Q: The target is the PTS lactose/cellobiose transporter subunit IIA from the Terrabacteria group: MDEKNYEKAFQLIMNAGNSKSASVMAQEAAKKFDFDQADQHLKDAELEMRKAHQCQIDMIQQEAQGTPVEVNIILVHAQDHLTMAMMAMEQARELIEVYRILHKLMKQGEF

The starting nanobody, numbered sequentially, is: QVQLQESGGGSVQAGGSLRLSCVASGSTSGIYFMDWYRQAPGKQRELVAGISRYGDTVYGDFVKGRFTISRDNAKNTVYLQMDSLKPEDTAVYYCAAFARSSGGGPVTYWGHGTQVTVSS

The predicted pose of the binder on its target:
């Protein structure tokens, strides 16, 4: 694995970590019924996920051009971070919807 | 699985316009972004534009406001409006979807590509 692919893998890990952190912050904001902040944190999570995905695309292009990409512990670790960031963002999106419904019911439930 | 079908490519003269479409089918609920990439002969594939499920857009630096990406969620379709076309925009344009696979991990689906040719 050349030095440029190591740099892309580390960059992927960093952007995926930022995405996951933003997803956690989105859930925390929704828990307080601050949906404007929750939505903003989700947008931030998605932006960081896109950066991580671009790193993956860059590495895949090397393999598609006939240059083998050796699997190593850093590449496996980078893919794990991307997967965890995806799962965190999906969970945050679902939990935010649950909090929206709860908040709406709380406003209506004075009957 | 996600399947992507591009359309709208063709030949135009410099300064002209084209509109590309990409229709996604299959398991589309797991798609995070839909993007357009392009590849000219002898060059690497490069990002042209992308759009998230929340409507946020990105553009490659070479676009300089000439292209607009948009989406129609009801039709699972993403559009690339290309205006002020230049000969250097000549390439095969690919639709891509970044999604979660049925196994839970990240996957990118690619369309077959559509040729855009811009002549002087």
């Amino acid at each position: 694995m050349d030095e440029k692919n190591y740099e892309k893998a580390f960059q992927l890990i960093m952007n995926a970590g930022n995405s996951k952190s933003a997803s956690v912050m989105a859930q925390e904001a929704a828990k307080k019924f601050d949906f404007d902040q929750a939505d903003q944190h989700l947008k931030d999570a998605e932006l960081e996920m896109r950066k991580a995905h671009q790193c993956q695309i860059d590495m895949i292009q090397q393999e598609a051009q006939g240059t083998p990409v050796e699997v190593n512990i850093i590449l496996v670790h980078a893919q794990d971070h991307l997967t965890m960031a995806m799962m965190a963002m999906e969970q945050a999106r679902e939990l935010i919807e649950v909090y929206r419904i709860l908040h709406k019911l709380m406003k209506q439930g004075e009957f | 699985q996600v399947q992507l079908q591009e359309s709208g490519g063709g030949s135009v003269q410099a300064g002209g316009s084209l509109r590309l479409s990409c229709v996604a089918s299959g398991s589309t609920s797991g798609i995070y972004f839909m993007d357009w990439y392009r590849q000219a002969p002898g060059k690497q594939r490069e990002l042209v534009a992308g759009i998230s499920r929340y409507g946020d857009t990105v553009y490659g630096d070479f676009v300089k406001g000439r292209f607009t990406i948009s989406r129609d969620n009801a039709k699972n379709t993403v559009y690339l409006q290309m205006d002020s076309l230049k000969p250097e925009d000549t390439a095969v344009y690919y639709c891509a979807a970044f999604a979660r696979s049925s196994g839970g991990g990240p996957v990118t689906y690619w369309g077959h590509g559509t040729q855009v040719t811009v002549s002087s």

A: All structures and binding effects here are computed rather than measured.

Q: What does Pro106→Ala do in the binder's CDR3?

A: The proline rests against target Leu82, Thr83 and Met86. The mutant is predicted to bind more tightly and becomes the working design. Ala106 still touches Leu82 and Met86, and its backbone hydrogen-bonds to target Gln79 and Thr83. Replacing proline frees a backbone NH and loosens the loop, which probably permits these bonds.

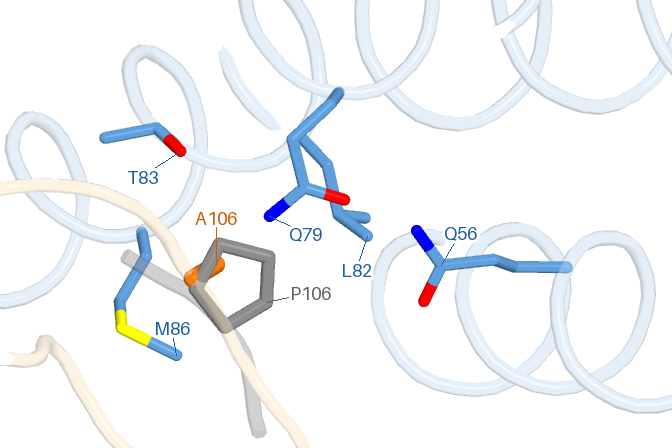
Pro106→Ala beside target Gln79, Leu82, Thr83 and Met86, with the old side chain gray, the new one orange and target residues blue. Throughout, dashed lines are the polar contacts of just the one model drawn; the text follows the consensus of the predictions, so the two can differ.

Q: And Ser52→Arg in CDR2?

A: The serine hydrogen-bonds to target Glu46. Predicted affinity is far lower with arginine. No reliable binding arrangement emerges; perhaps arginine is too long here, despite its complementary charge.

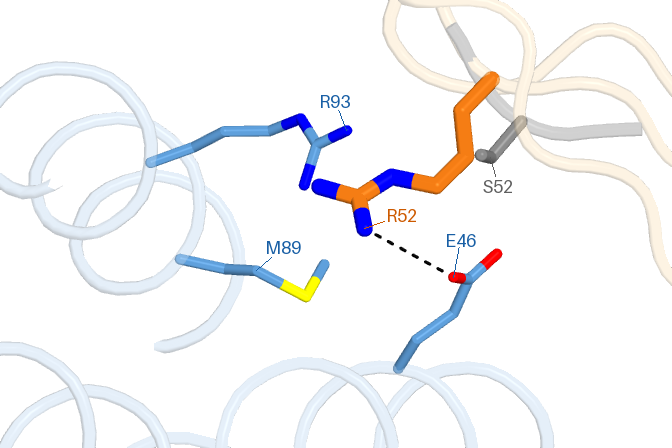
Ser52→Arg near target Glu46, Met89 and Arg93.

Q: What about Tyr32→Asn in CDR1?

A: The tyrosine lies against target Met86, Met89 and Glu90 and hydrogen-bonds to Arg93. The substitution is expected to enhance affinity and is kept. Asparagine retains Met86 and hydrogen-bonds to Glu90, suggesting that a compact amide suits this partly charged patch.

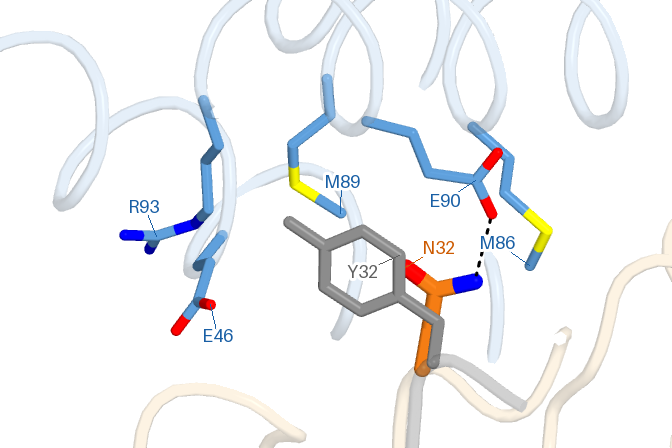
Tyr32→Asn with target Met86, Met89, Glu90 and Arg93.

Q: How does neighboring Phe33→Leu fare?

A: The ring contacts target Met49 and Arg50. This mutant is predicted to bind much more weakly. Leucine reaches only Arg50, and binder Asn32 loses its bond to target Glu90, so the ring may both fill space and position the loop.

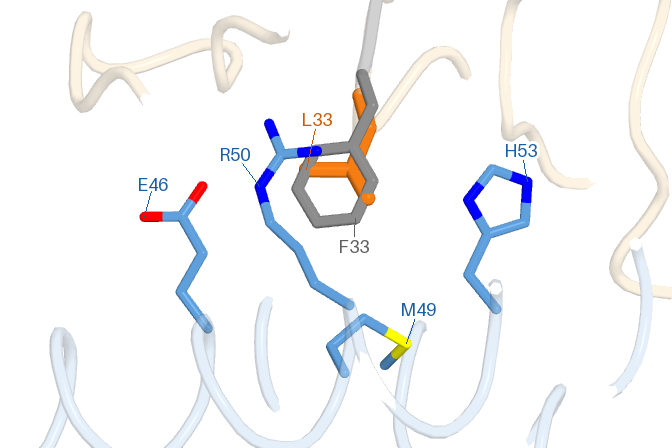
Phe33→Leu beside target Met49 and Arg50.

Q: What happens with Asp35→Ser in CDR1?

A: The aspartate forms a salt bridge with target Arg50. Predicted affinity falls sharply. The complex cannot be modelled with confidence, plausibly because that charge pair anchors it.

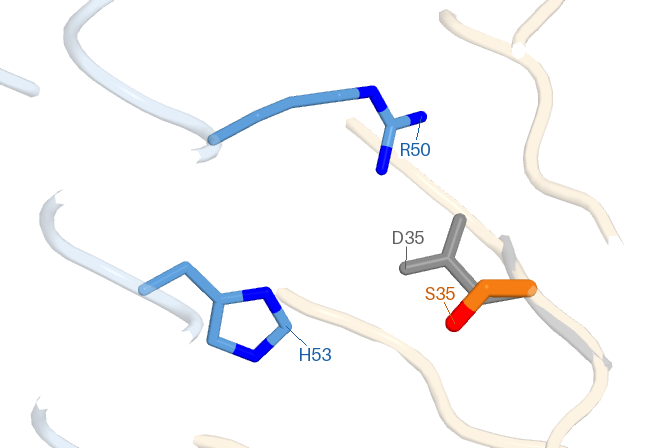
Asp35→Ser laid onto the earlier design's pose, near target Arg50 and His53.

Q: And Ser52→Phe + Tyr54→Phe + Phe98→Tyr?

A: In CDR2, Ser52 bonds to target Glu46 and Tyr54 leans on target Arg93; CDR3's Phe98 sits against target Met49, His53, Leu82 and Met86. Together, the substitutions are expected to reduce affinity greatly. There is no dependable structure, and no single change can be blamed.

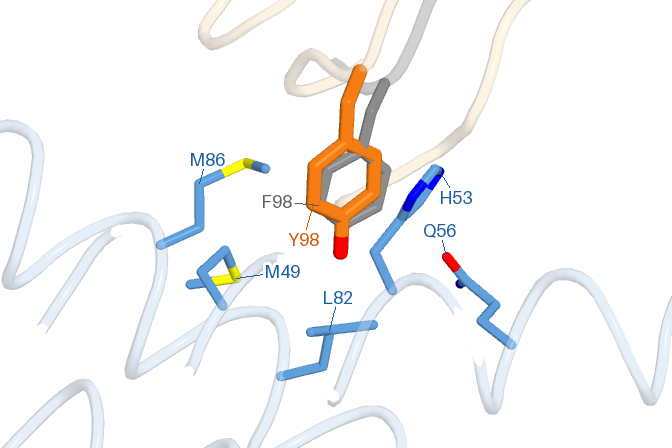
Phe98→Tyr among target Met49, His53, Leu82 and Met86.

Q: What does Asp35→Thr give?

A: It also replaces the partner of target Arg50, and predicted affinity is far lower. The binder's placement is again uncertain. With two neutral hydroxyl side chains faring alike, the negative charge probably matters.

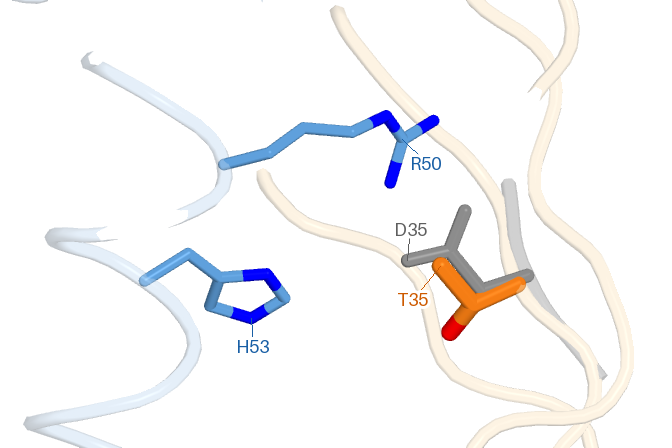
Asp35→Thr superimposed on the earlier design's pose, with target Arg50 and His53.

Q: How about Phe33→Met?

A: Phenylalanine covers target Met49 and Arg50, and the methionine mutant is predicted to bind more weakly. Both contacts survive, but binder Asn32 and Ala106 lose hydrogen bonds to target Glu90 and Gln56, respectively. A flexible chain may brace the interface less well than a ring.

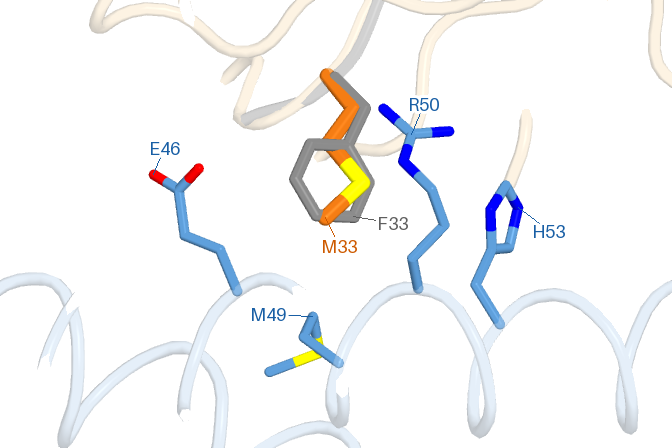
Phe33→Met against target Met49 and Arg50.

Q: What comes of Asp56→Glu in CDR2?

A: The aspartate sits close to target Glu46, another negative charge. Predicted affinity is higher, and glutamate joins the working design. It lies against target Lys43, so its extra length probably eases the repulsion.

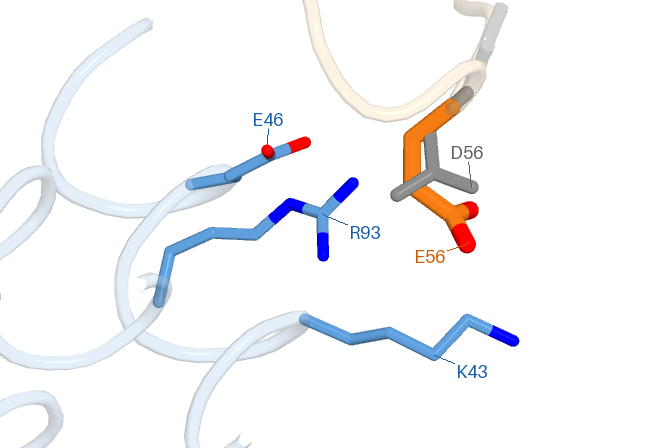
Asp56→Glu near target Lys43 and Glu46.

Q: And Asn32→Tyr + Phe98→Met + Thr108→His?

A: Asn32 contacts target Met86 and Glu90, Phe98 covers the patch around target Leu82, and CDR3's Thr108 hydrogen-bonds to target His53 and Gln56. The mutant is predicted to bind far more weakly. Met98 and His108 keep their predecessors' partners, Tyr32 bonds to target Arg93 instead of Glu90, and binder Ala106 loses target Gln56, Gln79 and Met86. CDR3 may shift, though the individual effects cannot be separated.

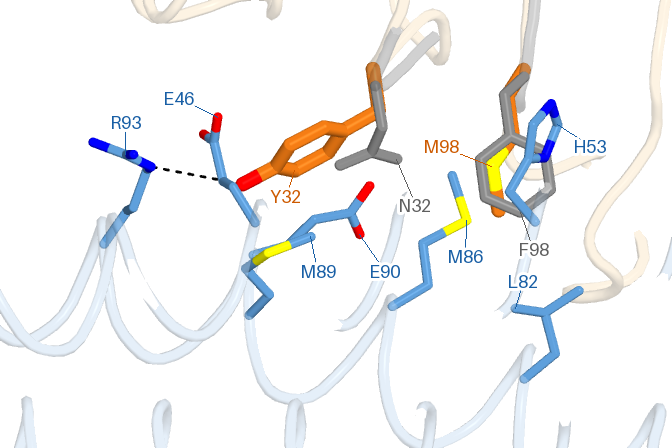
Phe98→Met + Asn32→Tyr with target His53, Leu82, Met86, Glu90 and Arg93.

Q: What about Phe98→Leu alone?

A: The ring spans target Met49, His53, Leu82 and Met86. Leucine is expected to reduce affinity. It touches only His53 and Met86, apparently too small to cover this largely hydrophobic patch.

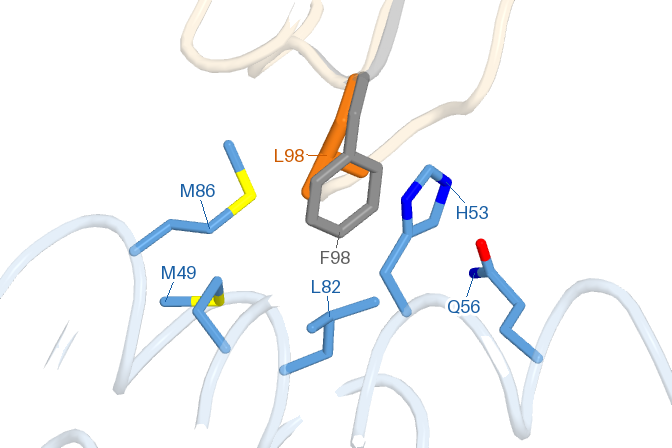
Phe98→Leu among target Met49, His53, Leu82 and Met86.

Q: How does Val58→Tyr fare in CDR2?

A: Valine rests on target Arg50. Predicted affinity is about the same, so valine stays. Tyrosine makes the same contact, and its bulk seems to add nothing.

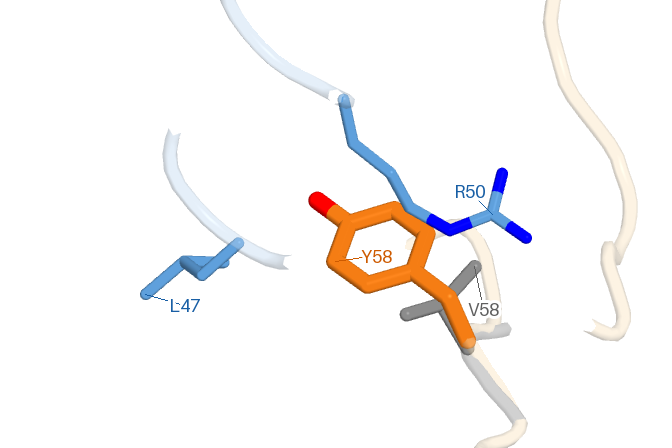
Val58→Tyr beside target Leu47 and Arg50.

Q: And Asn32→Ser?

A: Asparagine touches target Met86 and hydrogen-bonds to Glu90. With serine, predicted affinity is lower. It only grazes target Met86, Met89 and Glu90, probably lacking the reach for that bond. A new bond from binder Gln44 to target Gln65 does not compensate.

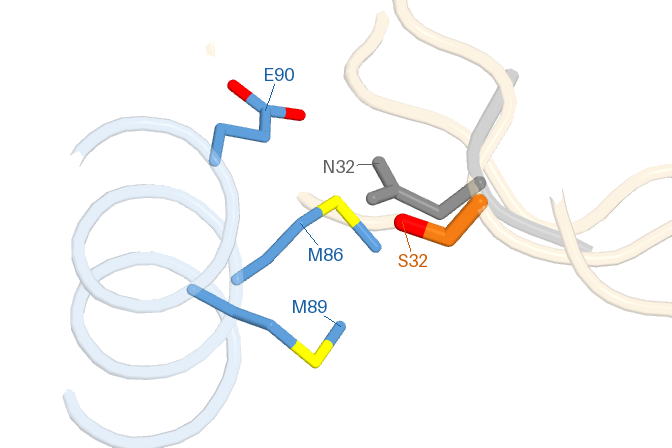
Asn32→Ser near target Met86, Met89 and Glu90.

Q: What does Ile51→Val + Arg53→Ser + Glu56→Asn do in CDR2?

A: Ile51 and Arg53 just brush target Arg50 and Glu90, respectively, while Glu56 contacts target Lys43. The mutant is predicted to bind more tightly, and all three substitutions carry forward. Val51 remains marginal, but Ser53 hydrogen-bonds to target Arg93 and Asn56 to target Glu46. Binder Asn32 also gains a bond to Arg93. Neutral polar groups may suit these charged partners better than like charges do, although no substitution is isolated.

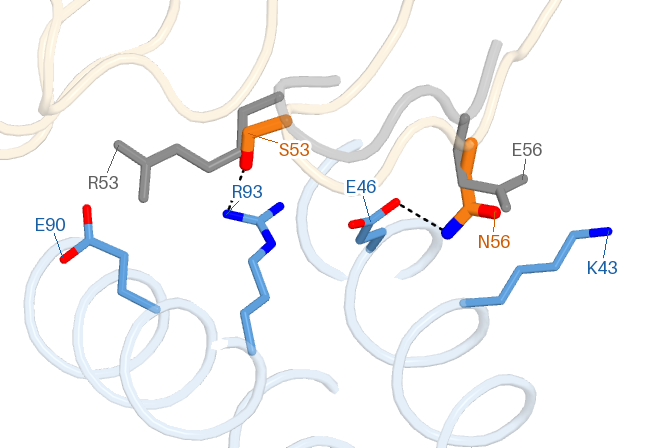
Glu56→Asn + Arg53→Ser with target Lys43, Glu46, Glu90 and Arg93.

Q: How about Met34→Leu in CDR1?

A: Methionine has no consistent target contact. Predicted affinity is essentially unchanged, and the substitution is not kept. Leucine makes no lasting contact either, which probably explains this.

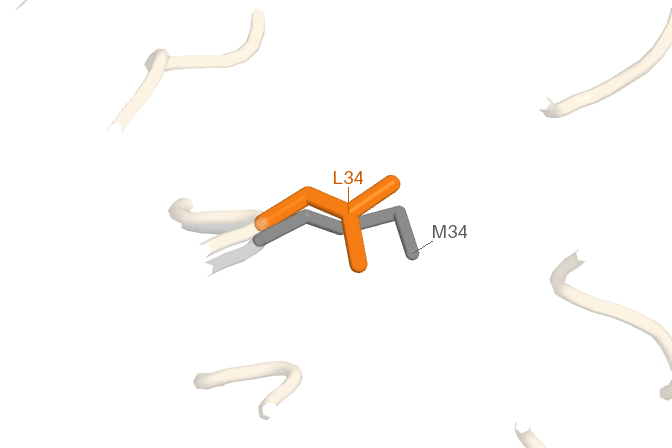
Met34→Leu, with no target residue close enough to draw.

Q: And Phe33→Tyr + Ser53→Thr + Asn56→Tyr?

A: Phe33 now contacts target Glu46, Met49, Arg50 and Met89, while Ser53 and Asn56 bond to target Arg93 and Glu46. The combination is expected to reduce affinity. Tyr33 keeps only Arg50 and adds a bond to target His53, Thr53 disengages, and Tyr56 lies along target Lys43, Glu46 and Leu47. The lost hydrogen bonds and ring contacts may together outweigh the gains.

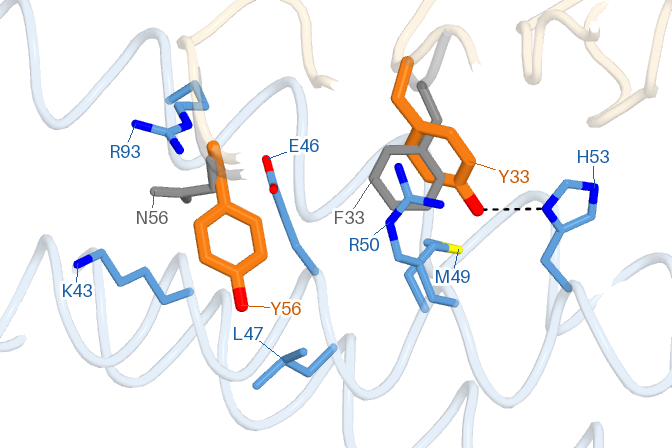
Phe33→Tyr + Asn56→Tyr near target Lys43, Glu46, Leu47, Arg50 and His53.

Q: What happens with Phe98→Asn + Gly104→Thr + Thr108→Asn in CDR3?

A: Phe98 covers its hydrophobic patch, Gly104 skims target Thr83, and Thr108 bonds to target His53. Predicted affinity is much lower. No trustworthy complex results; losing the ring is a plausible cause, but the other changes may contribute.

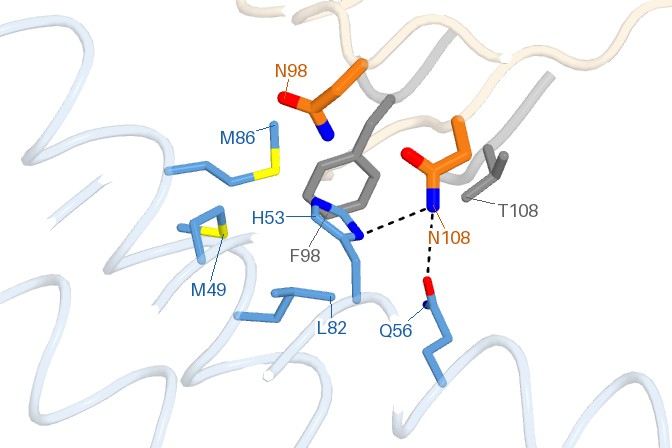
Phe98→Asn + Thr108→Asn with target Met49, His53, Leu82 and Met86.

Q: What about Ala106→Glu?

A: Alanine touches target Leu82 and Met86, with backbone bonds to Gln56, Gln79 and Thr83. The mutant is predicted to bind more weakly. Glutamate keeps the packing and bonds to Gln56 and Thr83, but not Gln79. A long, charged side chain may disturb the backbone's close fit.

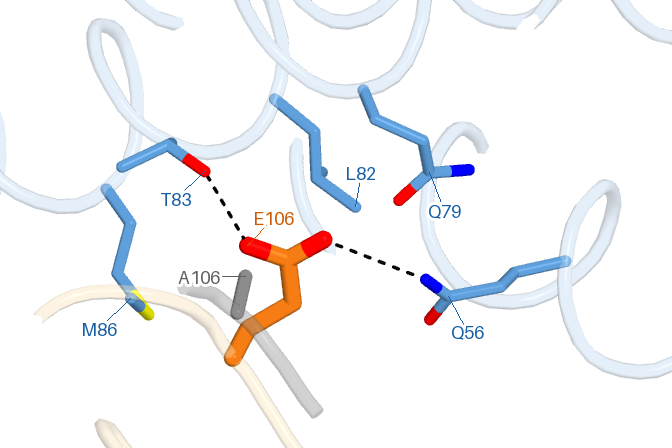
Ala106→Glu beside target Gln56, Gln79, Leu82, Thr83 and Met86.

Q: And Ala99→His in CDR3?

A: Alanine scarcely reaches target Met86. Histidine is expected to reduce affinity. Its own contact is equally faint, but binder Asn32 loses target Met89 and Glu90, suggesting that the added bulk displaces CDR1.

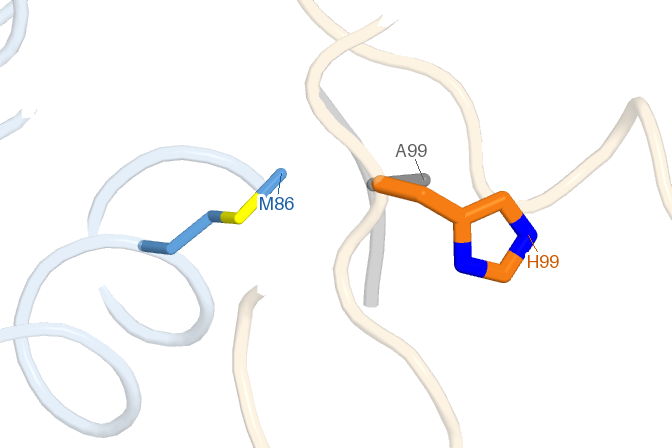
Ala99→His near target Met86.

Q: Which design is best overall?

A: The one carrying Tyr32→Asn + Ile51→Val + Arg53→Ser + Asp56→Asn + Pro106→Ala. Its interface is confidently modelled, and it is predicted to bind far more tightly than the starting nanobody: QVQLQESGGGSVQAGGSLRLSCVASGSTSGINFMDWYRQAPGKQRELVAGVSSYGNTVYGDFVKGRFTISRDNAKNTVYLQMDSLKPEDTAVYYCAAFARSSGGGAVTYWGHGTQVTVSS

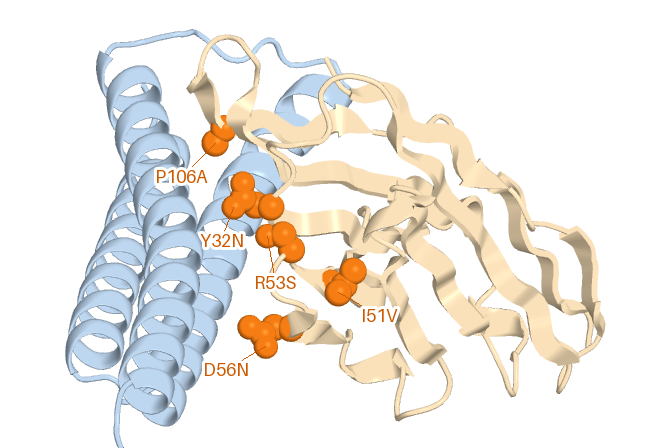
The final complex, with the target pale blue, the binder pale orange and side chains that differ from the start as orange spheres.

Q: What does this target want from a binder?

A: The predictions favor phenylalanine at binder positions 33 and 98, covering the helical surface around target Met49, Leu82 and Met86, and aspartate at 35 to pair with target Arg50. They also favor compact, neutral hydrogen bonders: Asn32 for target Glu90 and Arg93, Ser52 and Asn56 for target Glu46, and Ser53 for target Arg93, though support for Ser53 and Asn56 comes only from combined substitutions. Alanine suits binder position 106, where the backbone does the bonding.

They disfavor replacing either ring with an aliphatic chain, neutralizing binder Asp35, placing a negative charge close to target Glu46, or adding bulk at binder positions 52, 99 and 106.